A tyrosine sits at the end of an exposed, glutamate-rich strand in this target, offering a broad aromatic surface beside a backbone that another strand can pair with. The target is a predicted DNA-binding protein with a PD1-like DNA-binding motif from Oscillospiraceae, or possibly one domain of it.

Target sequence: MPAIMNHKIGRLLAIRLGPGEDLLRGILESCQKYDFQNAALLSGIGSLKEVRIFNECLMSTTGEEIVYGYDQEPRAWGGRQGVMELCSVKGTVYTSPNGKSTHDLHVAFSNSAGTVLGGRLAEGSLVNLTAEIVIGELL

Starting minibinder, 86 residues: GGTTATYKVEPKPDGTVGIRMRLRDNEGPGKMYLEVTYRIREEDKELQKKIEEAFKKLAEKAPKMSYDEAVKELEKIREEVRKARS

Structure prediction before any mutation:
Amino acid sequence: MPAIMNHKIGRLLAIRLGPGEDLLRGILESCQKYDFQNAALLSGIGSLKEVRIFNECLMSTTGEEIVYGYDQEPRAWGGRQGVMELCSVKGTVYTSPNGKSTHDLHVAFSNSAGTVLGGRLAEGSLVNLTAEIVIGELL
Amino acid sequence: GGTTATYKVEPKPDGTVGIRMRLRDNEGPGKMYLEVTYRIREEDKELQKKIEEAFKKLAEKAPKMSYDEAVKELEKIREEVRKARS
Repeated sequence: MPAIMNHKIGRLLAIRLGPGEDLLRGILESCQKYDFQNAALLSGIGSLKEVRIFNECLMSTTGEEIVYGYDQEPRAWGGRQGVMELCSVKGTVYTSPNGKSTHDLHVAFSNSAGTVLGGRLAEGSLVNLTAEIVIGELL
Repeated sequence: GGTTATYKVEPKPDGTVGIRMRLRDNEGPGKMYLEVTYRIREEDKELQKKIEEAFKKLAEKAPKMSYDEAVKELEKIREEVRKARS
């Protein structure tokens, strides 16, 4: 038998992050600002210039951190798409009354060759042009 | 050639050691890069040496590799590290 949680959707929060903003931090801070204690990401797309992901527990101490990025501004590449497309950011955010957040967020993104990659979203994933995210309050 | 590979071993204040490999595509659009970092407890010397040796070998070979080839080699190292800790 699956575990079933029956929620109502409360408010919806649509946010747009701009160049250089941190994807994870922007999501967490928006939930905190509007006092969303239990939230689900309903949609999240955009473009990223650097993606930091963390693979769960490959090691006894800290795990494995991976960064994908570009040393040059992607728009300067002779017409080729050089940015990473944020195809999906999904998961849940729980923010306690004292402002501490826990989250379980994953991303799927593509590179310039169309390969789709992904993993657990880490702090330090930076927006290229925009990221547009819709967050639903779970009551 | 085609790929620049550098690695760095950096003791951290908390008693761990950071071991980082960075691959950079010298030929591709945007000078793409991939960076993998392990954080290892100081007492895990055998694992630390295994990672350092593997990263050193890749750094020596990478200038003769395409970026895609170097990334595949780094993925093999990641798998070997995973096996070493299972």

That tyrosine is the target's Y70, and the binder's third strand runs along the stretch leading up to it. All structures and outcomes here are computed predictions, with nothing measured at the bench. Each trial makes one replacement in the template, the best binder so far.

Trial 1 makes G30Y in a binder loop, where glycine forms backbone hydrogen bonds with target D71 and Q72. Predicted affinity increases, and Y30 enters the template. Its ring rests against target Y70, G82 and S112, probably covering surface that glycine leaves bare.

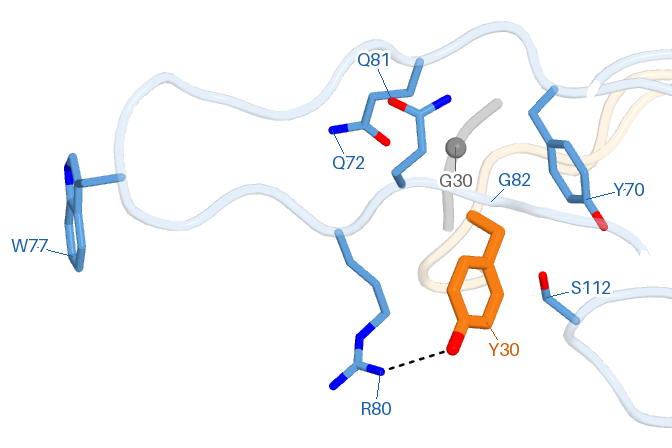
G30Y, with the old residue gray, the new side chain orange and target residues, including Y70, G82 and S112, blue. Throughout, dashed lines are the polar contacts of just the one model drawn; the text counts only contacts that most of the models share.

Trial 2 tries R22P in the binder's second strand, where arginine forms a salt bridge with target D71. The variant scores far below the template and cannot be placed reliably on the target. Proline lacks both the charge and a backbone NH, so it may disrupt the binder's own sheet as well.

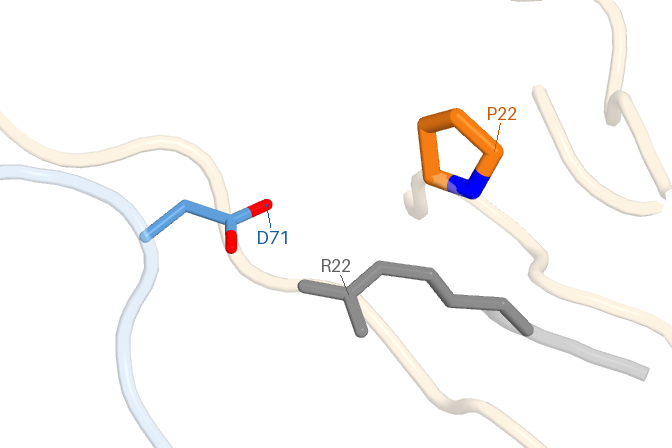
R22P laid onto the earlier design's pose, with target D71.

Trial 3 makes E35Q in the third strand, at a residue whose backbone pairs with target V67. The replacement is predicted to strengthen binding and is kept. The pairing is unchanged, so the benefit may come from shedding a negative charge near an acidic target strand.

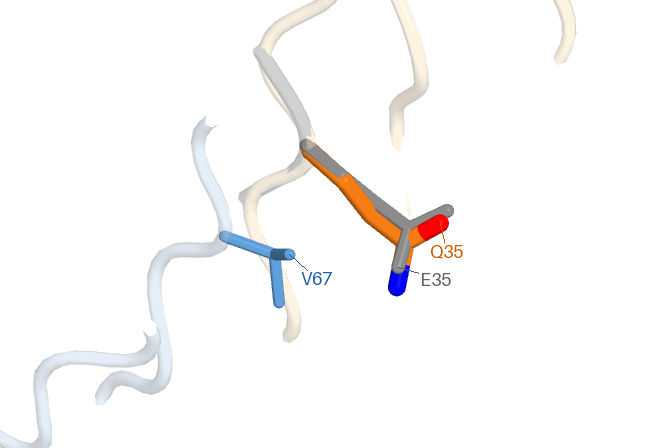
E35Q beside target V67.

In trial 4, P29K replaces a loop proline lying against target R80. Predicted affinity decreases sharply. The lysine only grazes target E73, the binder shifts, and packing against target S112, Y70 and I66 is lost elsewhere. Proline's rigidity plausibly holds the loop in a shape that seats its neighbors.

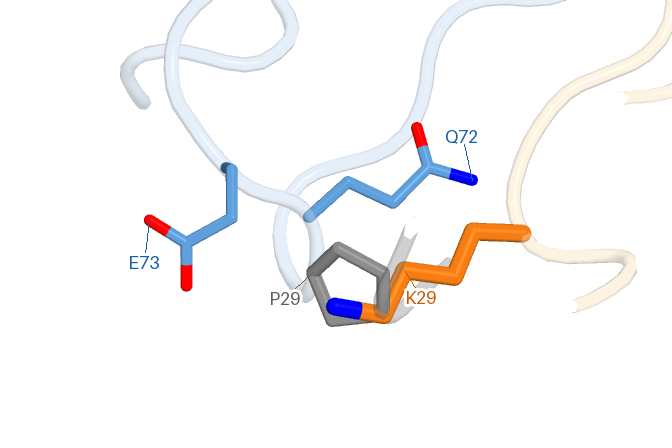
P29K near target Q72 and E73, with the old binder laid onto the new pose.

Trial 5 tests R39Q in the third strand, where arginine hydrogen-bonds through its backbone to target T62 and G63. The variant scores about level with the template, which stays. Glutamine makes the same bonds, suggesting that the backbone does the work here.

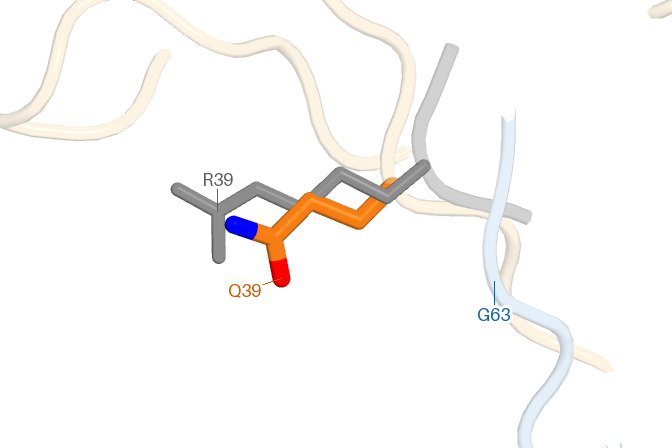
R39Q beside target G63.

Trial 6, Y30H, exchanges the ring that now touches target Y70, R80, G82 and S112. This design is predicted to bind more weakly. Histidine meets target Y70, Q81 and G82 but misses R80 and S112, so the smaller ring probably fills the space less well.

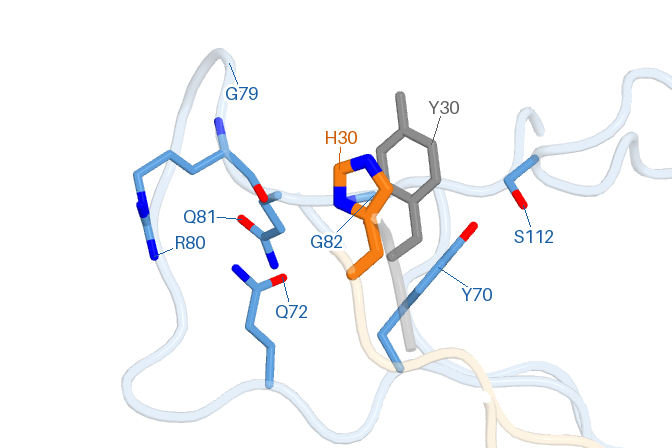
Y30H among target Y70, R80, Q81, G82 and S112.

Trial 7 makes Y33T in the third strand, where tyrosine hydrogen-bonds to target E50 and lies across Y68, G69 and Y70. The replacement is predicted to weaken binding greatly. Threonine bonds to the backbone of target G69 but gives up the packing and the E50 bond, and either loss could be responsible.

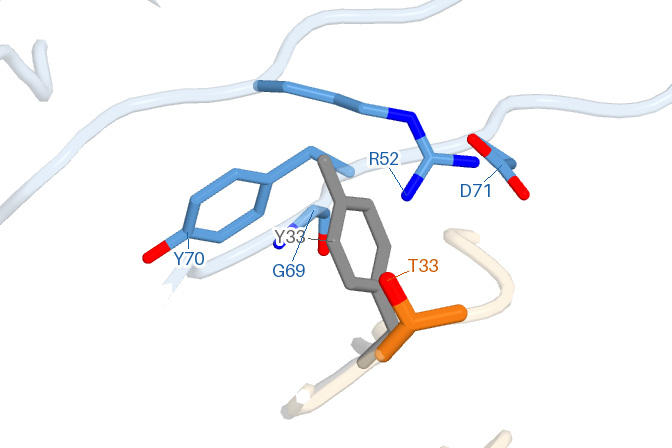
Y33T near target G69, Y70 and D71, with the old binder laid onto the new pose.

Further along that strand, trial 8 tests Y38F on a tyrosine that touches target C57 and E64 and hydrogen-bonds to the latter. The variant scores below the template. Phenylalanine retains only the packing against E64, which suggests that the hydroxyl is useful.

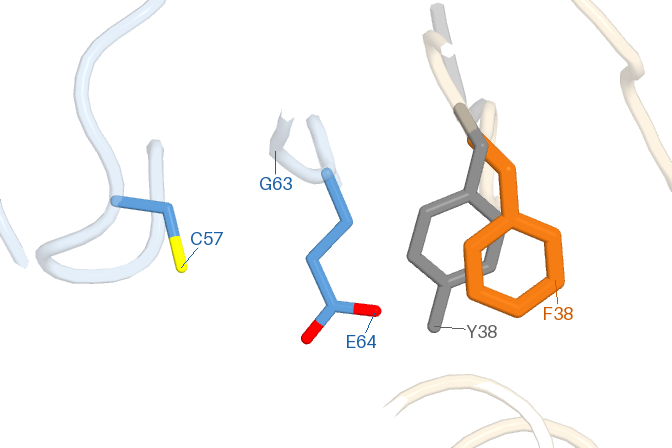
Y38F with target C57, G63 and E64.

Trial 9, Y33F, applies the same exchange to the tyrosine that bonds to target E50 and covers Y68 through Y70. Predicted affinity is essentially unchanged, and the template keeps Y33. Phenylalanine loses the E50 bond but lies along target V67 through Y70. Read alongside threonine, this points to the ring as the important part.

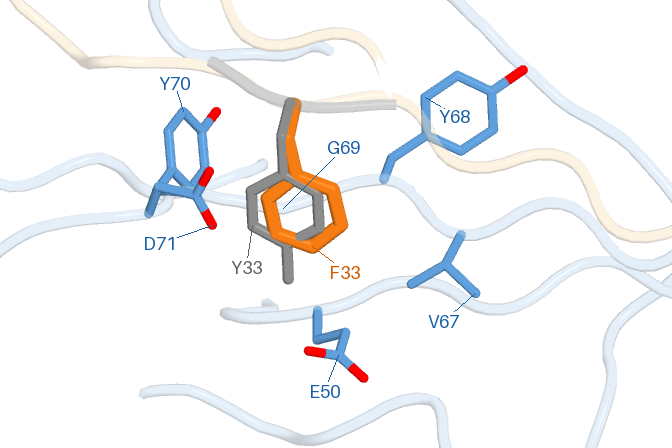
Y33F with target E50 and V67 through D71.

In trial 10, M32K replaces a third-strand methionine resting on target Y70. Predicted affinity decreases. Lysine still touches Y70, while binder Y30 loses contact with target R80. A long, charged side chain may be awkward here, though the contacts give no firm explanation.

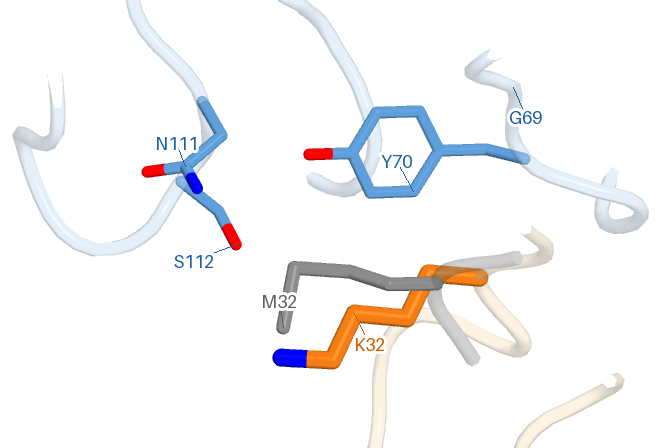
M32K near target Y70, N111 and S112.

Trial 11 makes Q35R at the glutamine paired with the backbone of target V67. The two designs score about the same, so Q35 stays. Arginine keeps the pairing and leans on V67, but approaches the target's positively charged R52, and these effects may cancel. Both results at this position fit the idea that avoiding negative charge matters most.

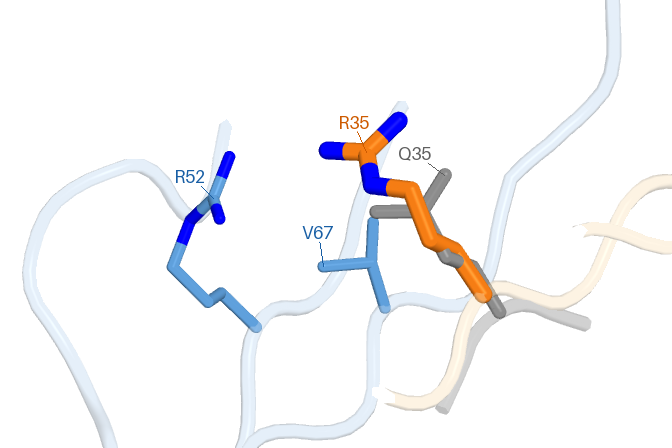
Q35R with target R52 and V67.

Trial 12 tries V36W, where the third-strand valine sits against target E64 and I66. The variant is predicted to bind far more weakly. Tryptophan touches the same residues, but binder Y38 loses its hydrogen bond to target E64. The bulky ring likely crowds this part of the interface.

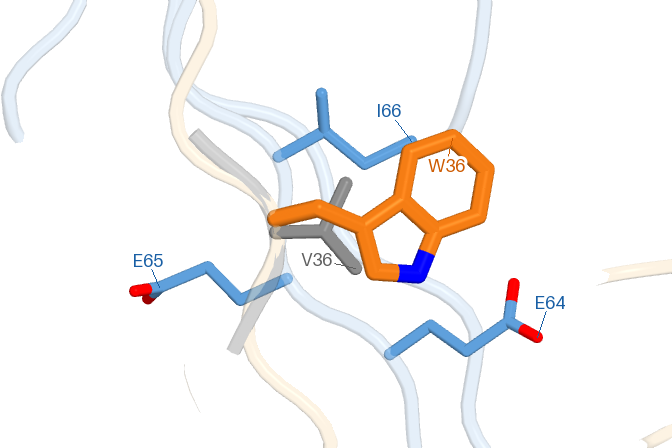
V36W beside target E64, E65 and I66.

Trial 13, M32S, returns to the methionine on target Y70. This design is predicted to bind more tightly and becomes the template. Serine still contacts Y70, while binder K31 gains packing against target W77, and binder Q35 against target V67. A short side chain may let the surfaces settle together better than methionine or lysine allows.

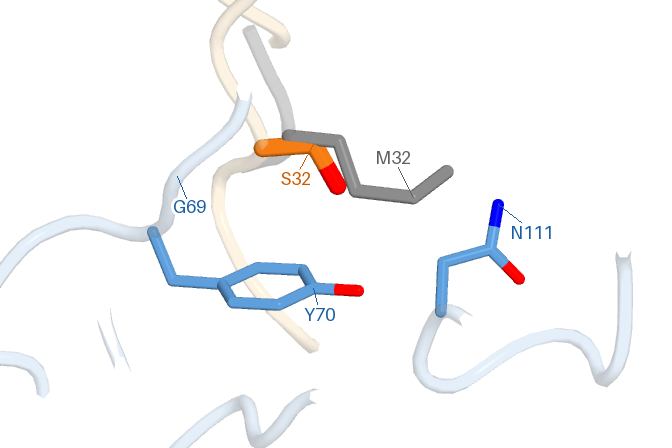
M32S near target G69, Y70 and N111.

Trial 14 makes R41H in a loop, where arginine only brushes target M59, S60 and T61. Predicted affinity holds about steady, and the template is unchanged. Histidine rests against target T62, apparently with little net benefit.

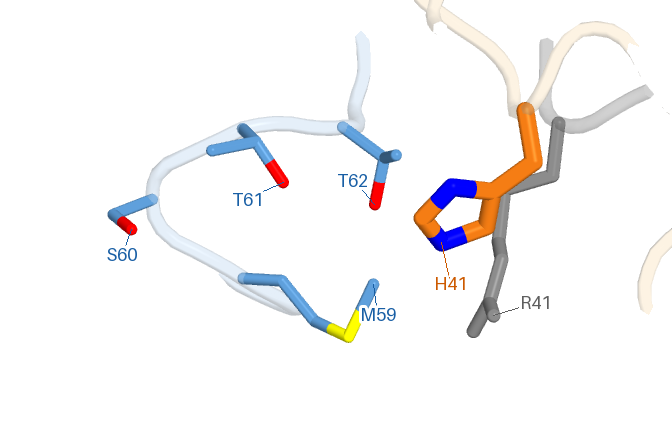
R41H alongside target M59 through T62.

In trial 15, V36Y replaces the valine that now contacts just I66 of the target. Predicted affinity decreases steeply. Tyrosine touches I66 and makes its own hydrogen bond to target E64, but binder Y38 again loses its bond there, and loop contacts with target W77 and R80 disappear. As with tryptophan, excess bulk is the likely cause.

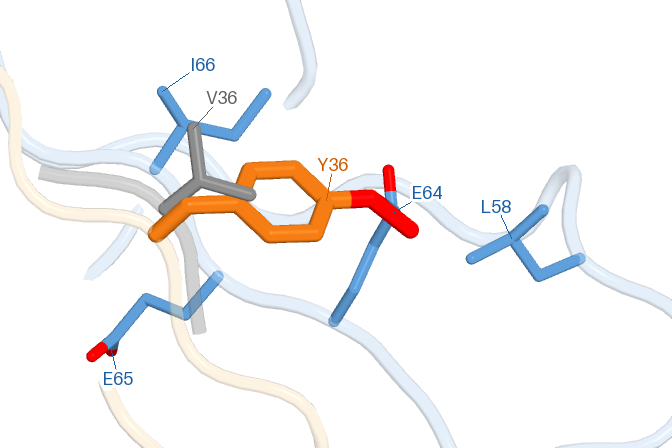
V36Y with target L58, E64 and I66.

Trial 16 tests Y33K on the ring that bonds to target E50 and now covers G69 and Y70. The result scores far below the template. Lysine forms a salt bridge with E50 and still touches G69 and Y70, although binder P29 loses its backbone bond to target R80. Complementary charge seems a poor substitute for a flat aromatic surface.

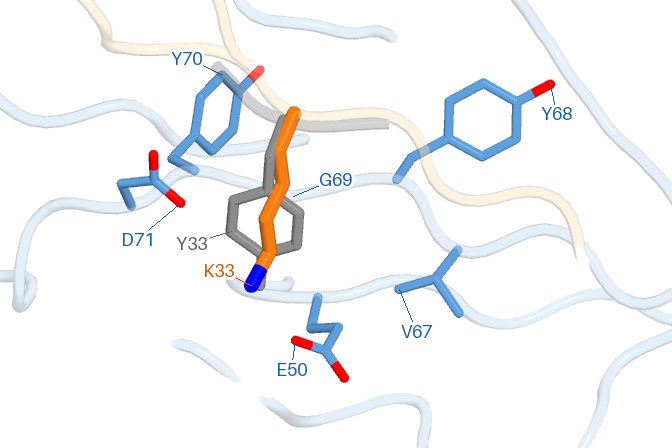
Y33K with target E50, G69 and Y70.

Trial 17 makes V81I in the binder's second helix, where valine has no consistent contact with the target. Predicted binding is much the same, and V81 remains. Isoleucine finds no lasting contact either, which probably explains the indifference.

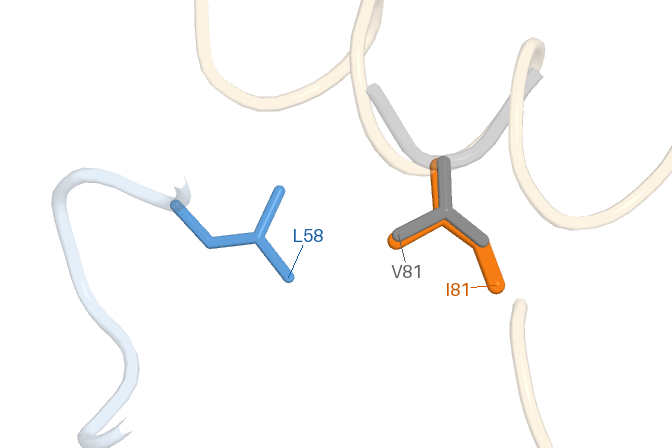
V81I with target L58.

Trial 18, L34E, changes a third-strand leucine lying against target Y68. The replacement is predicted to weaken binding. Glutamate still reaches Y68, but binder P29 and Y30 both lose hold of target R80. Partly burying a carboxylate against an aromatic ring is probably less favorable than placing leucine there.

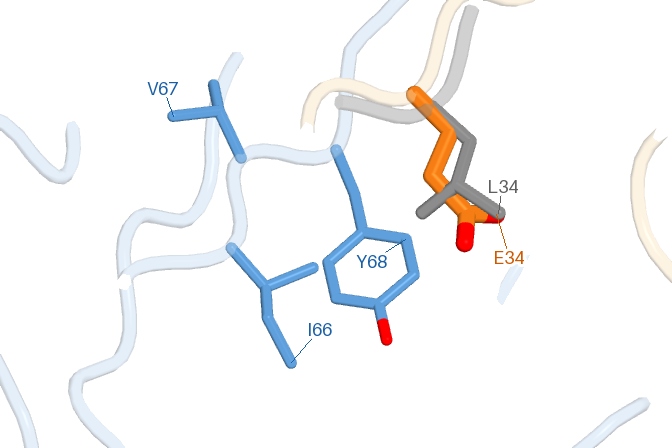
L34E beside target I66, V67 and Y68.

The best design overall is the template from trial 13, carrying G30Y, E35Q and M32S. It scores far above the starting design, and its interface is predicted with confidence.

Final sequence: GGTTATYKVEPKPDGTVGIRMRLRDNEGPYKSYLQVTYRIREEDKELQKKIEEAFKKLAEKAPKMSYDEAVKELEKIREEVRKARS

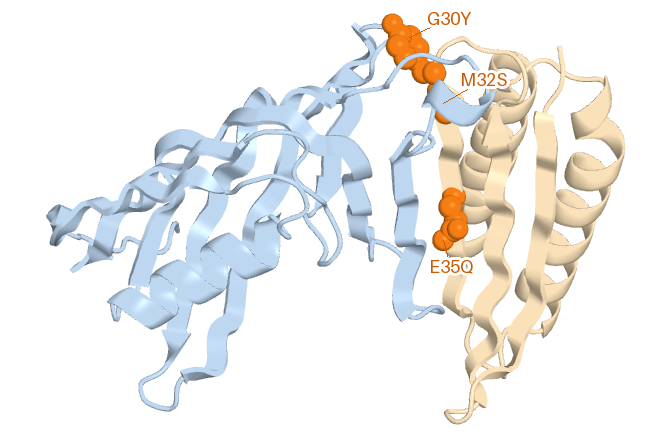
The whole final complex, with the target pale blue, the binder pale orange and the side chains that differ from the start as orange spheres.

For this target, the predictions favor a binder strand whose backbone pairs along target T62 to G69, flanked by salt bridges from binder R24 and R78 to target D71 and E64, respectively. Around target Y70, they prefer a binder with proline at 29, a large ring such as tyrosine at 30, a small side chain such as serine at 32, and tyrosine or phenylalanine at 33. Further along the binder, they favor hydrophobic leucine at 34 against target Y68, glutamine or arginine at 35, compact valine at 36 against target I66, and a tyrosine at 38 whose hydroxyl reaches target E64.

Binder positions 39, 41 and 81 tolerate the replacements tried. The predictions argue against histidine at 30, lysine at 32, glutamate at 34 or 35 and phenylalanine at 38, and most strongly against proline at 22, lysine at 29, loss of the ring at 33 and a bulky aromatic at 36.